The target was the bacterial mRNA-degrading endonuclease RelE, the toxin of the RelBE toxin-antitoxin system.

Target sequence: MSDPRTSHNPAGMKHEIILSPQARTQFHGLSAYNRAKIRNAIDLHLQYCPTAVSRSRIKRLRGLKKPQYRLRVDELRVFYDMEEGVVIIHGIVDKPHAGKWLAGAGEPS

Starting binder: MYREIYELILEAGKYYSSEEDQNNFMLAVLDILLEAGILSGEDAIEIQSQSEDEYDKFMDVLEKILDKKEKEAQ

A model of the two together, with the target as the first chain:
């Protein structure tokens, strides 16, 4: 019925967030607590400044065509790319599985 | 040659102590070695997947990879 309002709509540029099918499955497999943490981190770190080094635990990955970025959210890792105005999340995994995910899903340049 | 490359990188890295400087150094090392053809993209995936942003782990994995290349070149 009513239009859902974003909790923050500042005058700055806002990126659209898209989850790949794998990332969507991984997100839904998280506990409710971890889903809330990921949602908050996306809002805080990825909607406005997805490449801002000074704002977050964002790391740029090298030698890869995909993914090019990783965001650290406590024990969770979010692997993503950025296109014009859009953040594409490819994977959401916990720390013990992040290396294996990257080794299997990473595409070398 | 590969062992000497590792030892030069290890020595250069001693000049970077902050987390930010170490991160920049690790990225620069990957860029340089990929550009030079010393590391493949698969090597870069191995280093980045195993190091988890930790400088000491990065250097350990890099040493392992370069030592492996040294043995294969013999």

All structures here came from a model, and all effects on binding were computed from those structures rather than measured.

The first variant, A44T/I45W, was a far poorer predicted binder than the starting design, which remained the baseline. Both changes lay in the binder's third helix, where A44 had grazed the target's R62 and G63, and I45 had rested against its L64, G106 and P108. The variant could not be placed reliably on the target. Added bulk so close to the target's backbone may have caused crowding, but neither change could be blamed individually.

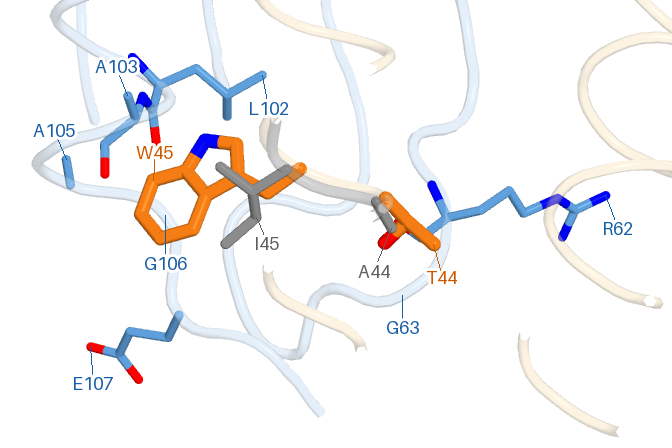
A44T/I45W laid onto the earlier pose near target R62, G63, L102 and G106, with old side chains gray, new ones orange and target residues blue. Throughout, dashed lines are the polar contacts of just the one model drawn; some don't hold up in repeat predictions, and the text doesn't count them.

L30M, in the binder's second helix, made essentially no difference to predicted binding and was not kept. Methionine lay against the target's R62 just as leucine had, and elsewhere the binder's D53 gained a salt bridge to target R72. An arginine offers a long nonpolar stem beneath its charged tip, and either side chain seemed able to cover it.

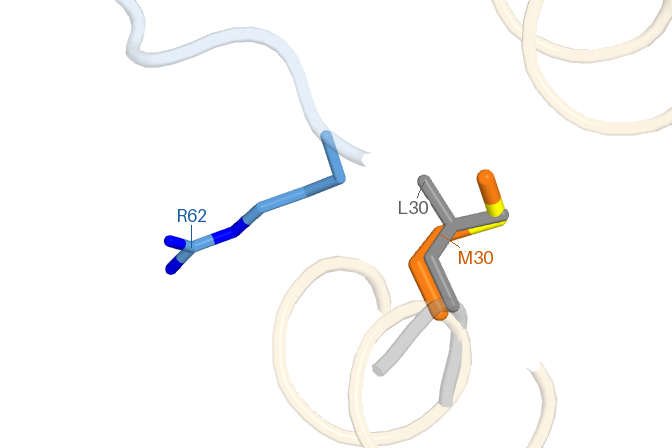
L30M beside target R62.

At the same position, L30V was disfavored by the calculation. Leucine's contact with target R62 gave way to an uncertain binding arrangement. Valine is shorter than leucine or methionine, so it may have failed to reach the arginine, and its branching next to the backbone also suits a helix less well.

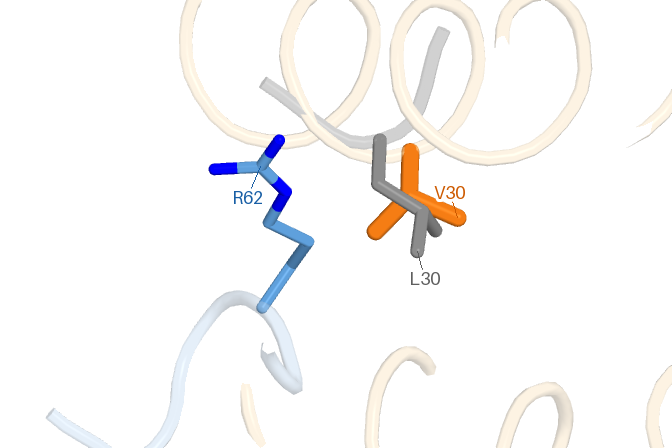
L30V beside target R62.

D53R was predicted to destabilize the complex. In the loop after the binder's third helix, D53 had formed salt bridges with K59 and R70 on the target's strands. With arginine there, the model found no dependable placement for the binder. Bringing a positive charge up to an already positive patch probably replaced attraction with repulsion.

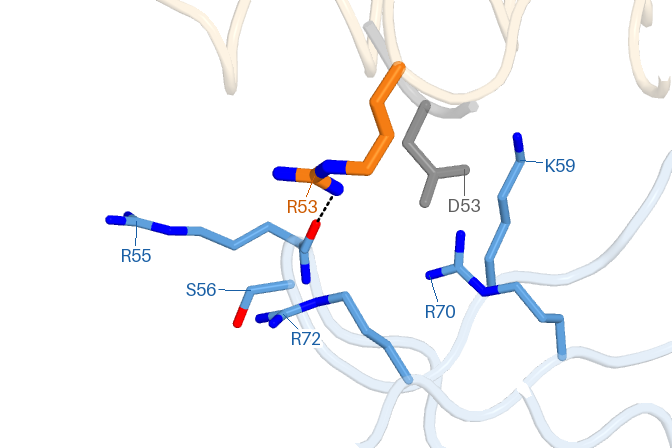
D53R among target R55, K59, R70 and R72.

The calculation strongly disfavored I45Y. Isoleucine had fitted against the target's L64, G106 and P108, whereas the tyrosine variant had no well-defined position on the target. Because this change came alone, it showed that an aromatic residue at 45 was enough to upset the model, most likely because a broad, rigid ring did not fit the space.

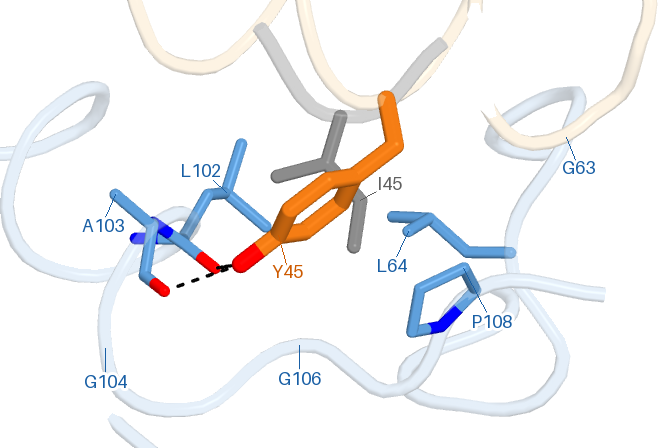
I45Y near target L64, L102, G106 and P108.

S49Q gave a poorer predicted binder. S49, in the binder's third helix, had sat against G99, L102 and A103 of a target helix, and the glutamine variant could not be docked with any certainty. Glycine and alanine let a neighboring helix come very close, which may have left too little room for a longer side chain.

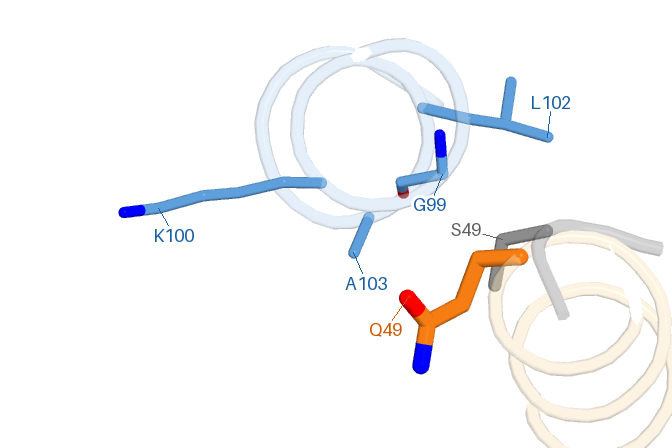
S49Q facing target G99, K100, L102 and A103.

G41I, near the start of the binder's third helix, was also predicted to destabilize the complex. Glycine had only brushed the target's G63 and P108, and with isoleucine the binding geometry became uncertain. A light contact need not mean a vacant pocket: the absence of a side chain may have been what let the helix approach these loops.

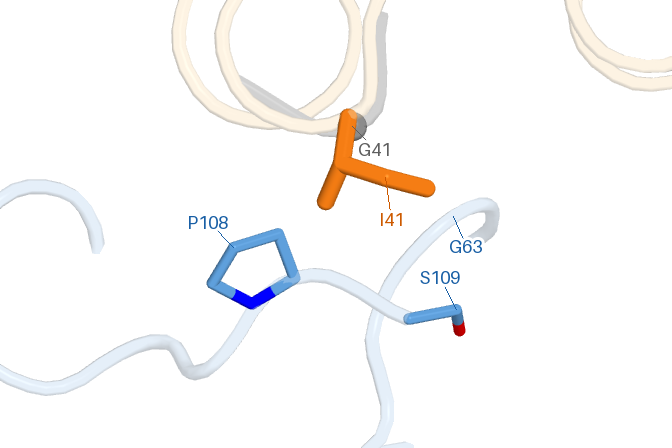
G41I laid onto the earlier pose near target G63, P108 and S109.

E52D was favored by the calculation and became the new baseline. Glutamate at this binder loop position had made only glancing contact with target K95. Aspartate formed salt bridges with the target's R72, R77 and K95, and the neighboring binder residue D53 gained one with R72. The charge was unchanged, so the shorter side chain may have positioned it better among the basic residues in this model.

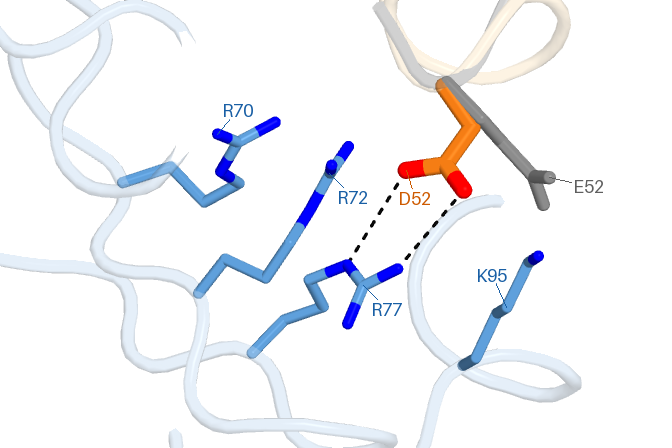
E52D among target R70, R72, R77 and K95.

With E20Q, the design became a poorer predicted binder, and the change was dropped. E20, in the binder's second helix, had lain against target R55, while glutamine scarcely reached it. The two side chains are nearly the same size, which pointed to the loss of a negative charge near the arginine as the likely cause.

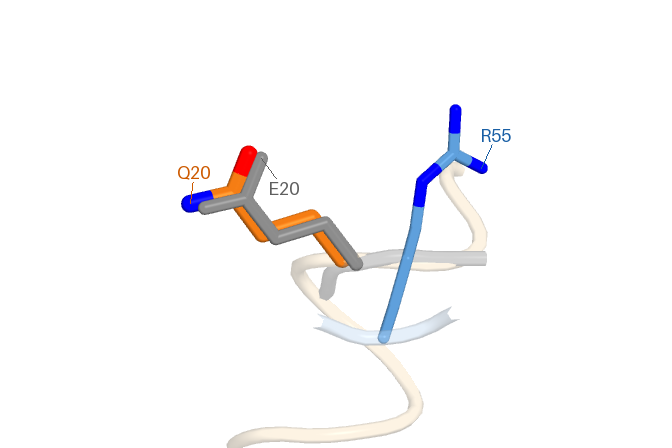
E20Q beside target R55.

The pair E42D/A44L was predicted to destabilize the complex severely. In the binder's third helix, E42 had leaned on target P108 and A44 had just skimmed target R62 and G63. The variant yielded no trustworthy arrangement. Aspartate might have been too short to cover the proline, or leucine too large beside the target loop, and the pair did not separate these possibilities.

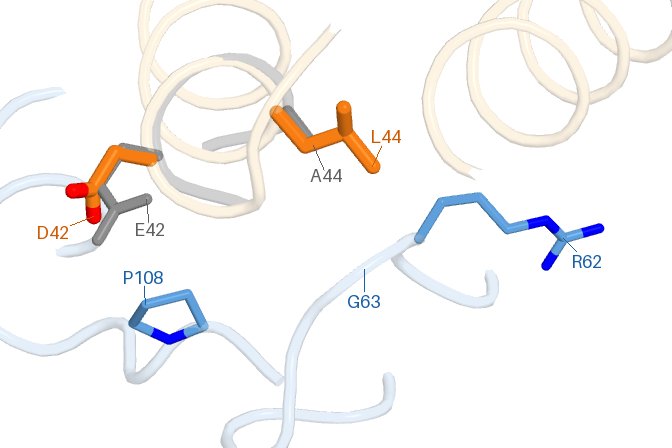
E42D/A44L near target R62, G63 and P108.

E20I was disfavored as well. Isoleucine stayed in contact with target R55, as glutamate had been, so simply touching the arginine was apparently not enough. Together with E20Q, this suggested that the binder benefited from the acid at position 20.

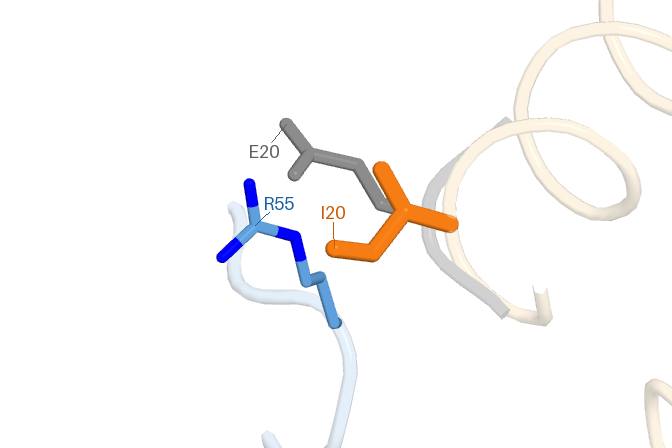
E20I beside target R55.

I45L produced a better predicted binder and was carried forward. Isoleucine had contacted the target's L64, G106 and P108. Leucine kept L64 and G106 but traded P108 for L102, on the target's helix. Moving the branch one carbon farther from the backbone seemed to fit this nonpolar patch better, without the bulk of an aromatic ring. Leucine also forms helices more readily.

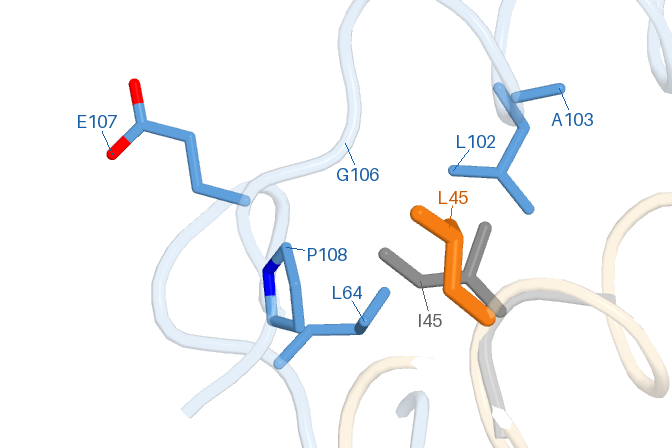
I45L among target L64, L102, G106 and P108.

S49H was heavily disfavored by the calculation. Serine had nestled against the target's G99, L102 and A103, and histidine left the model unsure where the binder belonged. As with glutamine, the likely trouble was size, and a rigid ring would have had even less freedom to bend away from the target helix.

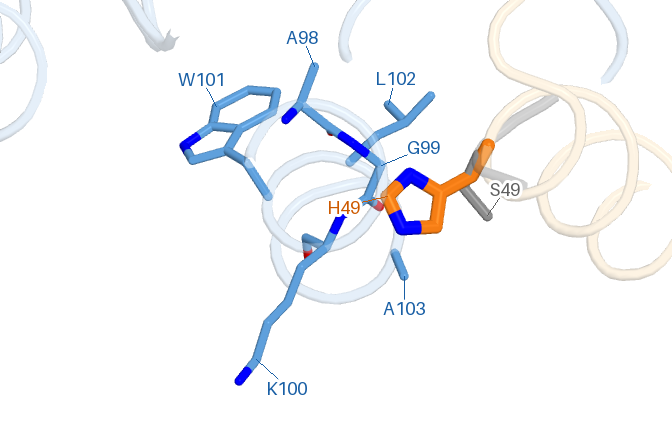
S49H laid onto the earlier pose along target A98 to A103.

D53A was a poorer predicted binder than the baseline. Alanine still touched target K59 but could not keep aspartate's salt bridges to K59 and R70. The interface shifted around it: the binder's D52 paired with target R70, its N23 met K59 and its L45 reached P108, while its E20 lost both contact and salt bridge with R55. The gains did not compensate. Since both removing and reversing the charge had fared badly, position 53 appeared to need an acid.

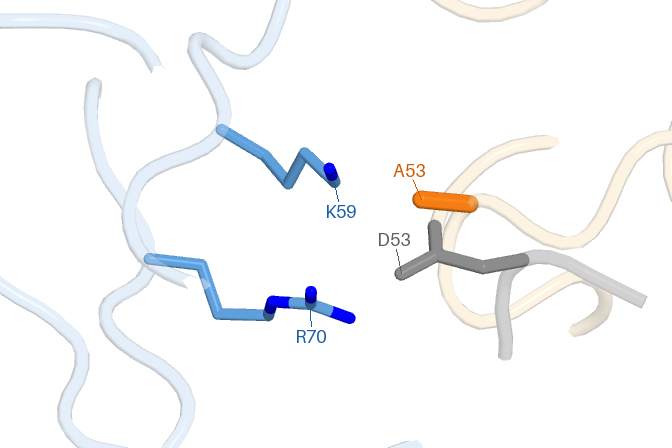
D53A near target K59 and R70.

A44S was predicted to stabilize the complex, and the baseline took it on. Alanine had been only at the fringe of target R62 and G63, whereas serine hydrogen-bonded to the backbone of R62. The binder's L45 also picked up contact with target P108. A hydroxyl apparently supplied a partner for the exposed loop backbone at little cost in space. Threonine and leucine had been tried here only alongside other changes, so they offered no clean comparison.

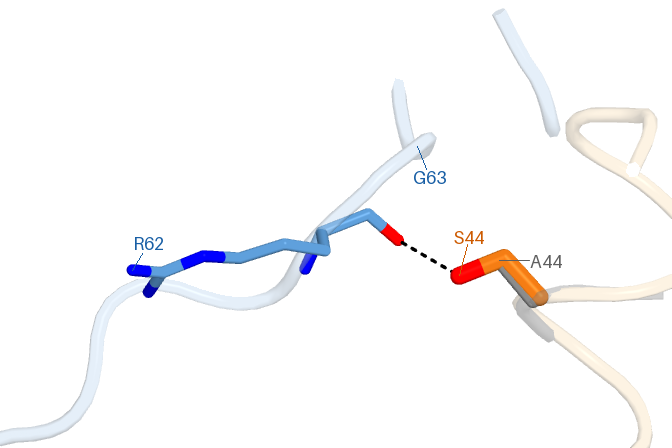
A44S beside target R62 and G63.

The reversion L45I was disfavored, and leucine stayed. Isoleucine retained the target's L64, G106 and P108 but lost L102, and a new salt bridge between binder D52 and target K95 did not make up the difference. The comparison had now been made in both directions, supporting the inference that reaching L102 was leucine's advantage.

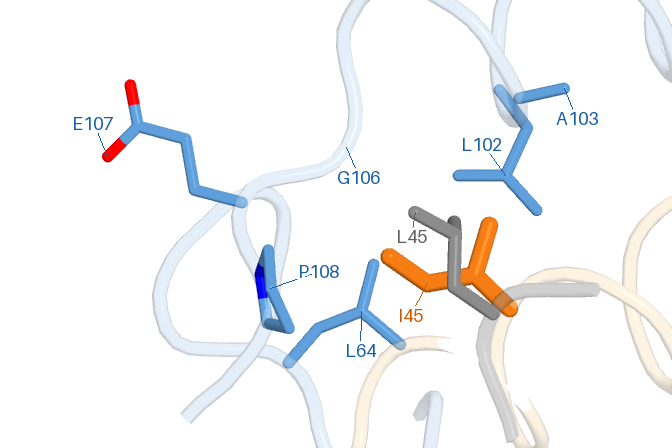
L45I among target L64, L102, G106 and P108.

Q48M made a much poorer predicted binder. Q48, in the binder's third helix, had lain against target L61 and R62 and hydrogen-bonded to the R62 backbone. Methionine touched the target's L61 and L64 but lost R62, and the binder's L30 lost its contact with R62 too. Methionine has similar reach but no amide, so that hydrogen bond probably helped hold the target loop against the binder. Nonpolar contact was no substitute.

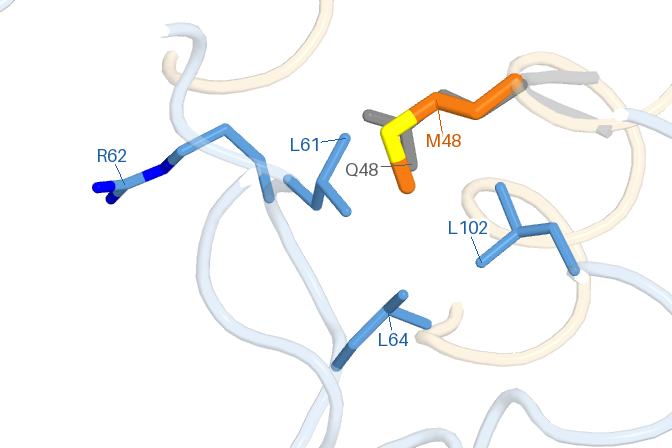
Q48M near target L61, R62, L64 and L102.

Another reversion, D52E, left predicted binding about the same, and aspartate was retained. In this baseline, binder D52 merely rested against target K95, without its earlier salt bridges. Glutamate made no lasting contact with the target, and binder L45 lost target P108. The earlier advantage of aspartate therefore seemed to depend on the rest of the design, and its salt bridges were not a fixed feature of the models.

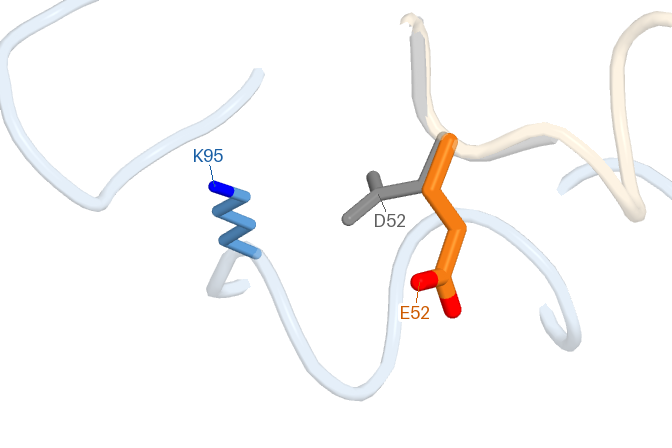
D52E near target K95.

The calculation favored I9V/V61T, which became the baseline. These binder positions lay in the first and fourth helices, and neither had a persistent contact with the target before or after. At the interface, the binder's S49 gained a hydrogen bond to the backbone of target A103 and lost contact with L102. A small adjustment within the binder's fold was possible, but the contacts did not establish a cause, and neither change could be credited alone.

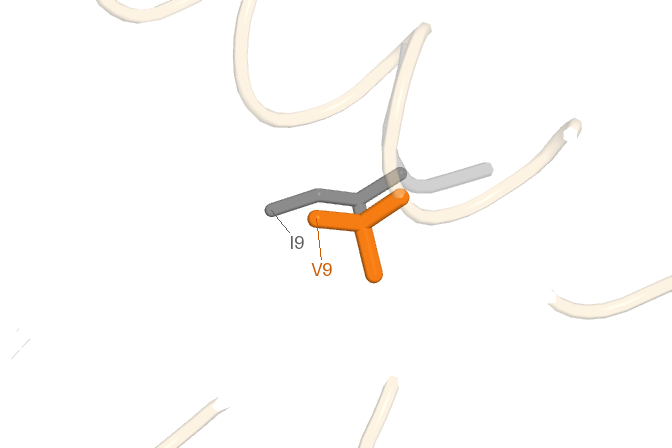
I9V, with no target residue near enough to be drawn.

That variant was the best overall. It carried I9V/A44S/I45L/E52D/V61T and was a far better predicted binder than the starting design, with a confidently modelled interface.

Final binder: MYREIYELVLEAGKYYSSEEDQNNFMLAVLDILLEAGILSGEDSLEIQSQSDDEYDKFMDTLEKILDKKEKEAQ

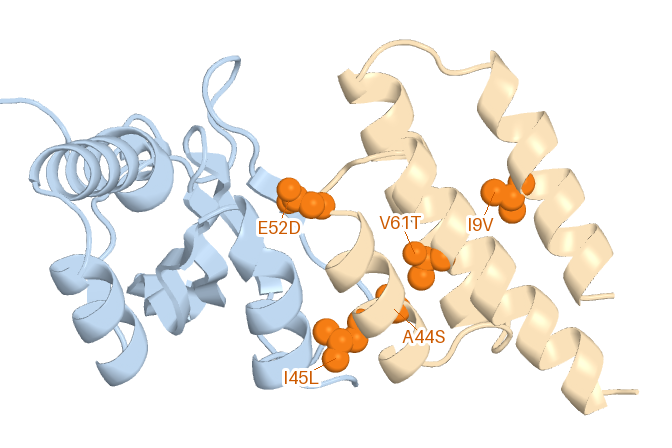
The final complex, with the target pale blue, the binder pale orange and side chains that differ from the start as orange spheres.

Taken together, the predictions favored a binder that engaged both the side chain and the backbone of the target's R62. Binder L27, L30 and L34 lay against that arginine and D31 formed a salt bridge with it, although only position 30 among these was varied. It accepted leucine or methionine, while valine was disfavored. The R62 backbone was best served by polar partners on the binder, a small serine at 44 and a glutamine at 48, where losing the amide carried a large predicted cost.

Along the same binder helix, the calculation favored close fit over bulk. Leucine at 45 covered the target's L64, L102, G106 and P108 and outperformed both isoleucine and tyrosine. Serine at 49 suited the tight approach to target G99 and A103, where glutamine and histidine were disfavored, and glycine at 41 was preferred to isoleucine.

The target's basic surface favored acids on the binder. D53 had the clearest support, pairing with target K59, R70 and R72 in the final model. Binder E19, D52 and E54 paired with target R72, R77 and K95, respectively, though E19 and E54 were never varied and the preference for aspartate over glutamate at 52 was inconsistent. Binder E20 also outperformed its neutral replacements, even though its contact with target R55 was absent from the final model. The predictions argued against neutralizing the acids at 20 and 53, reversing the charge at 53, removing the amide at 48, or putting large side chains at 41, 45 and 49.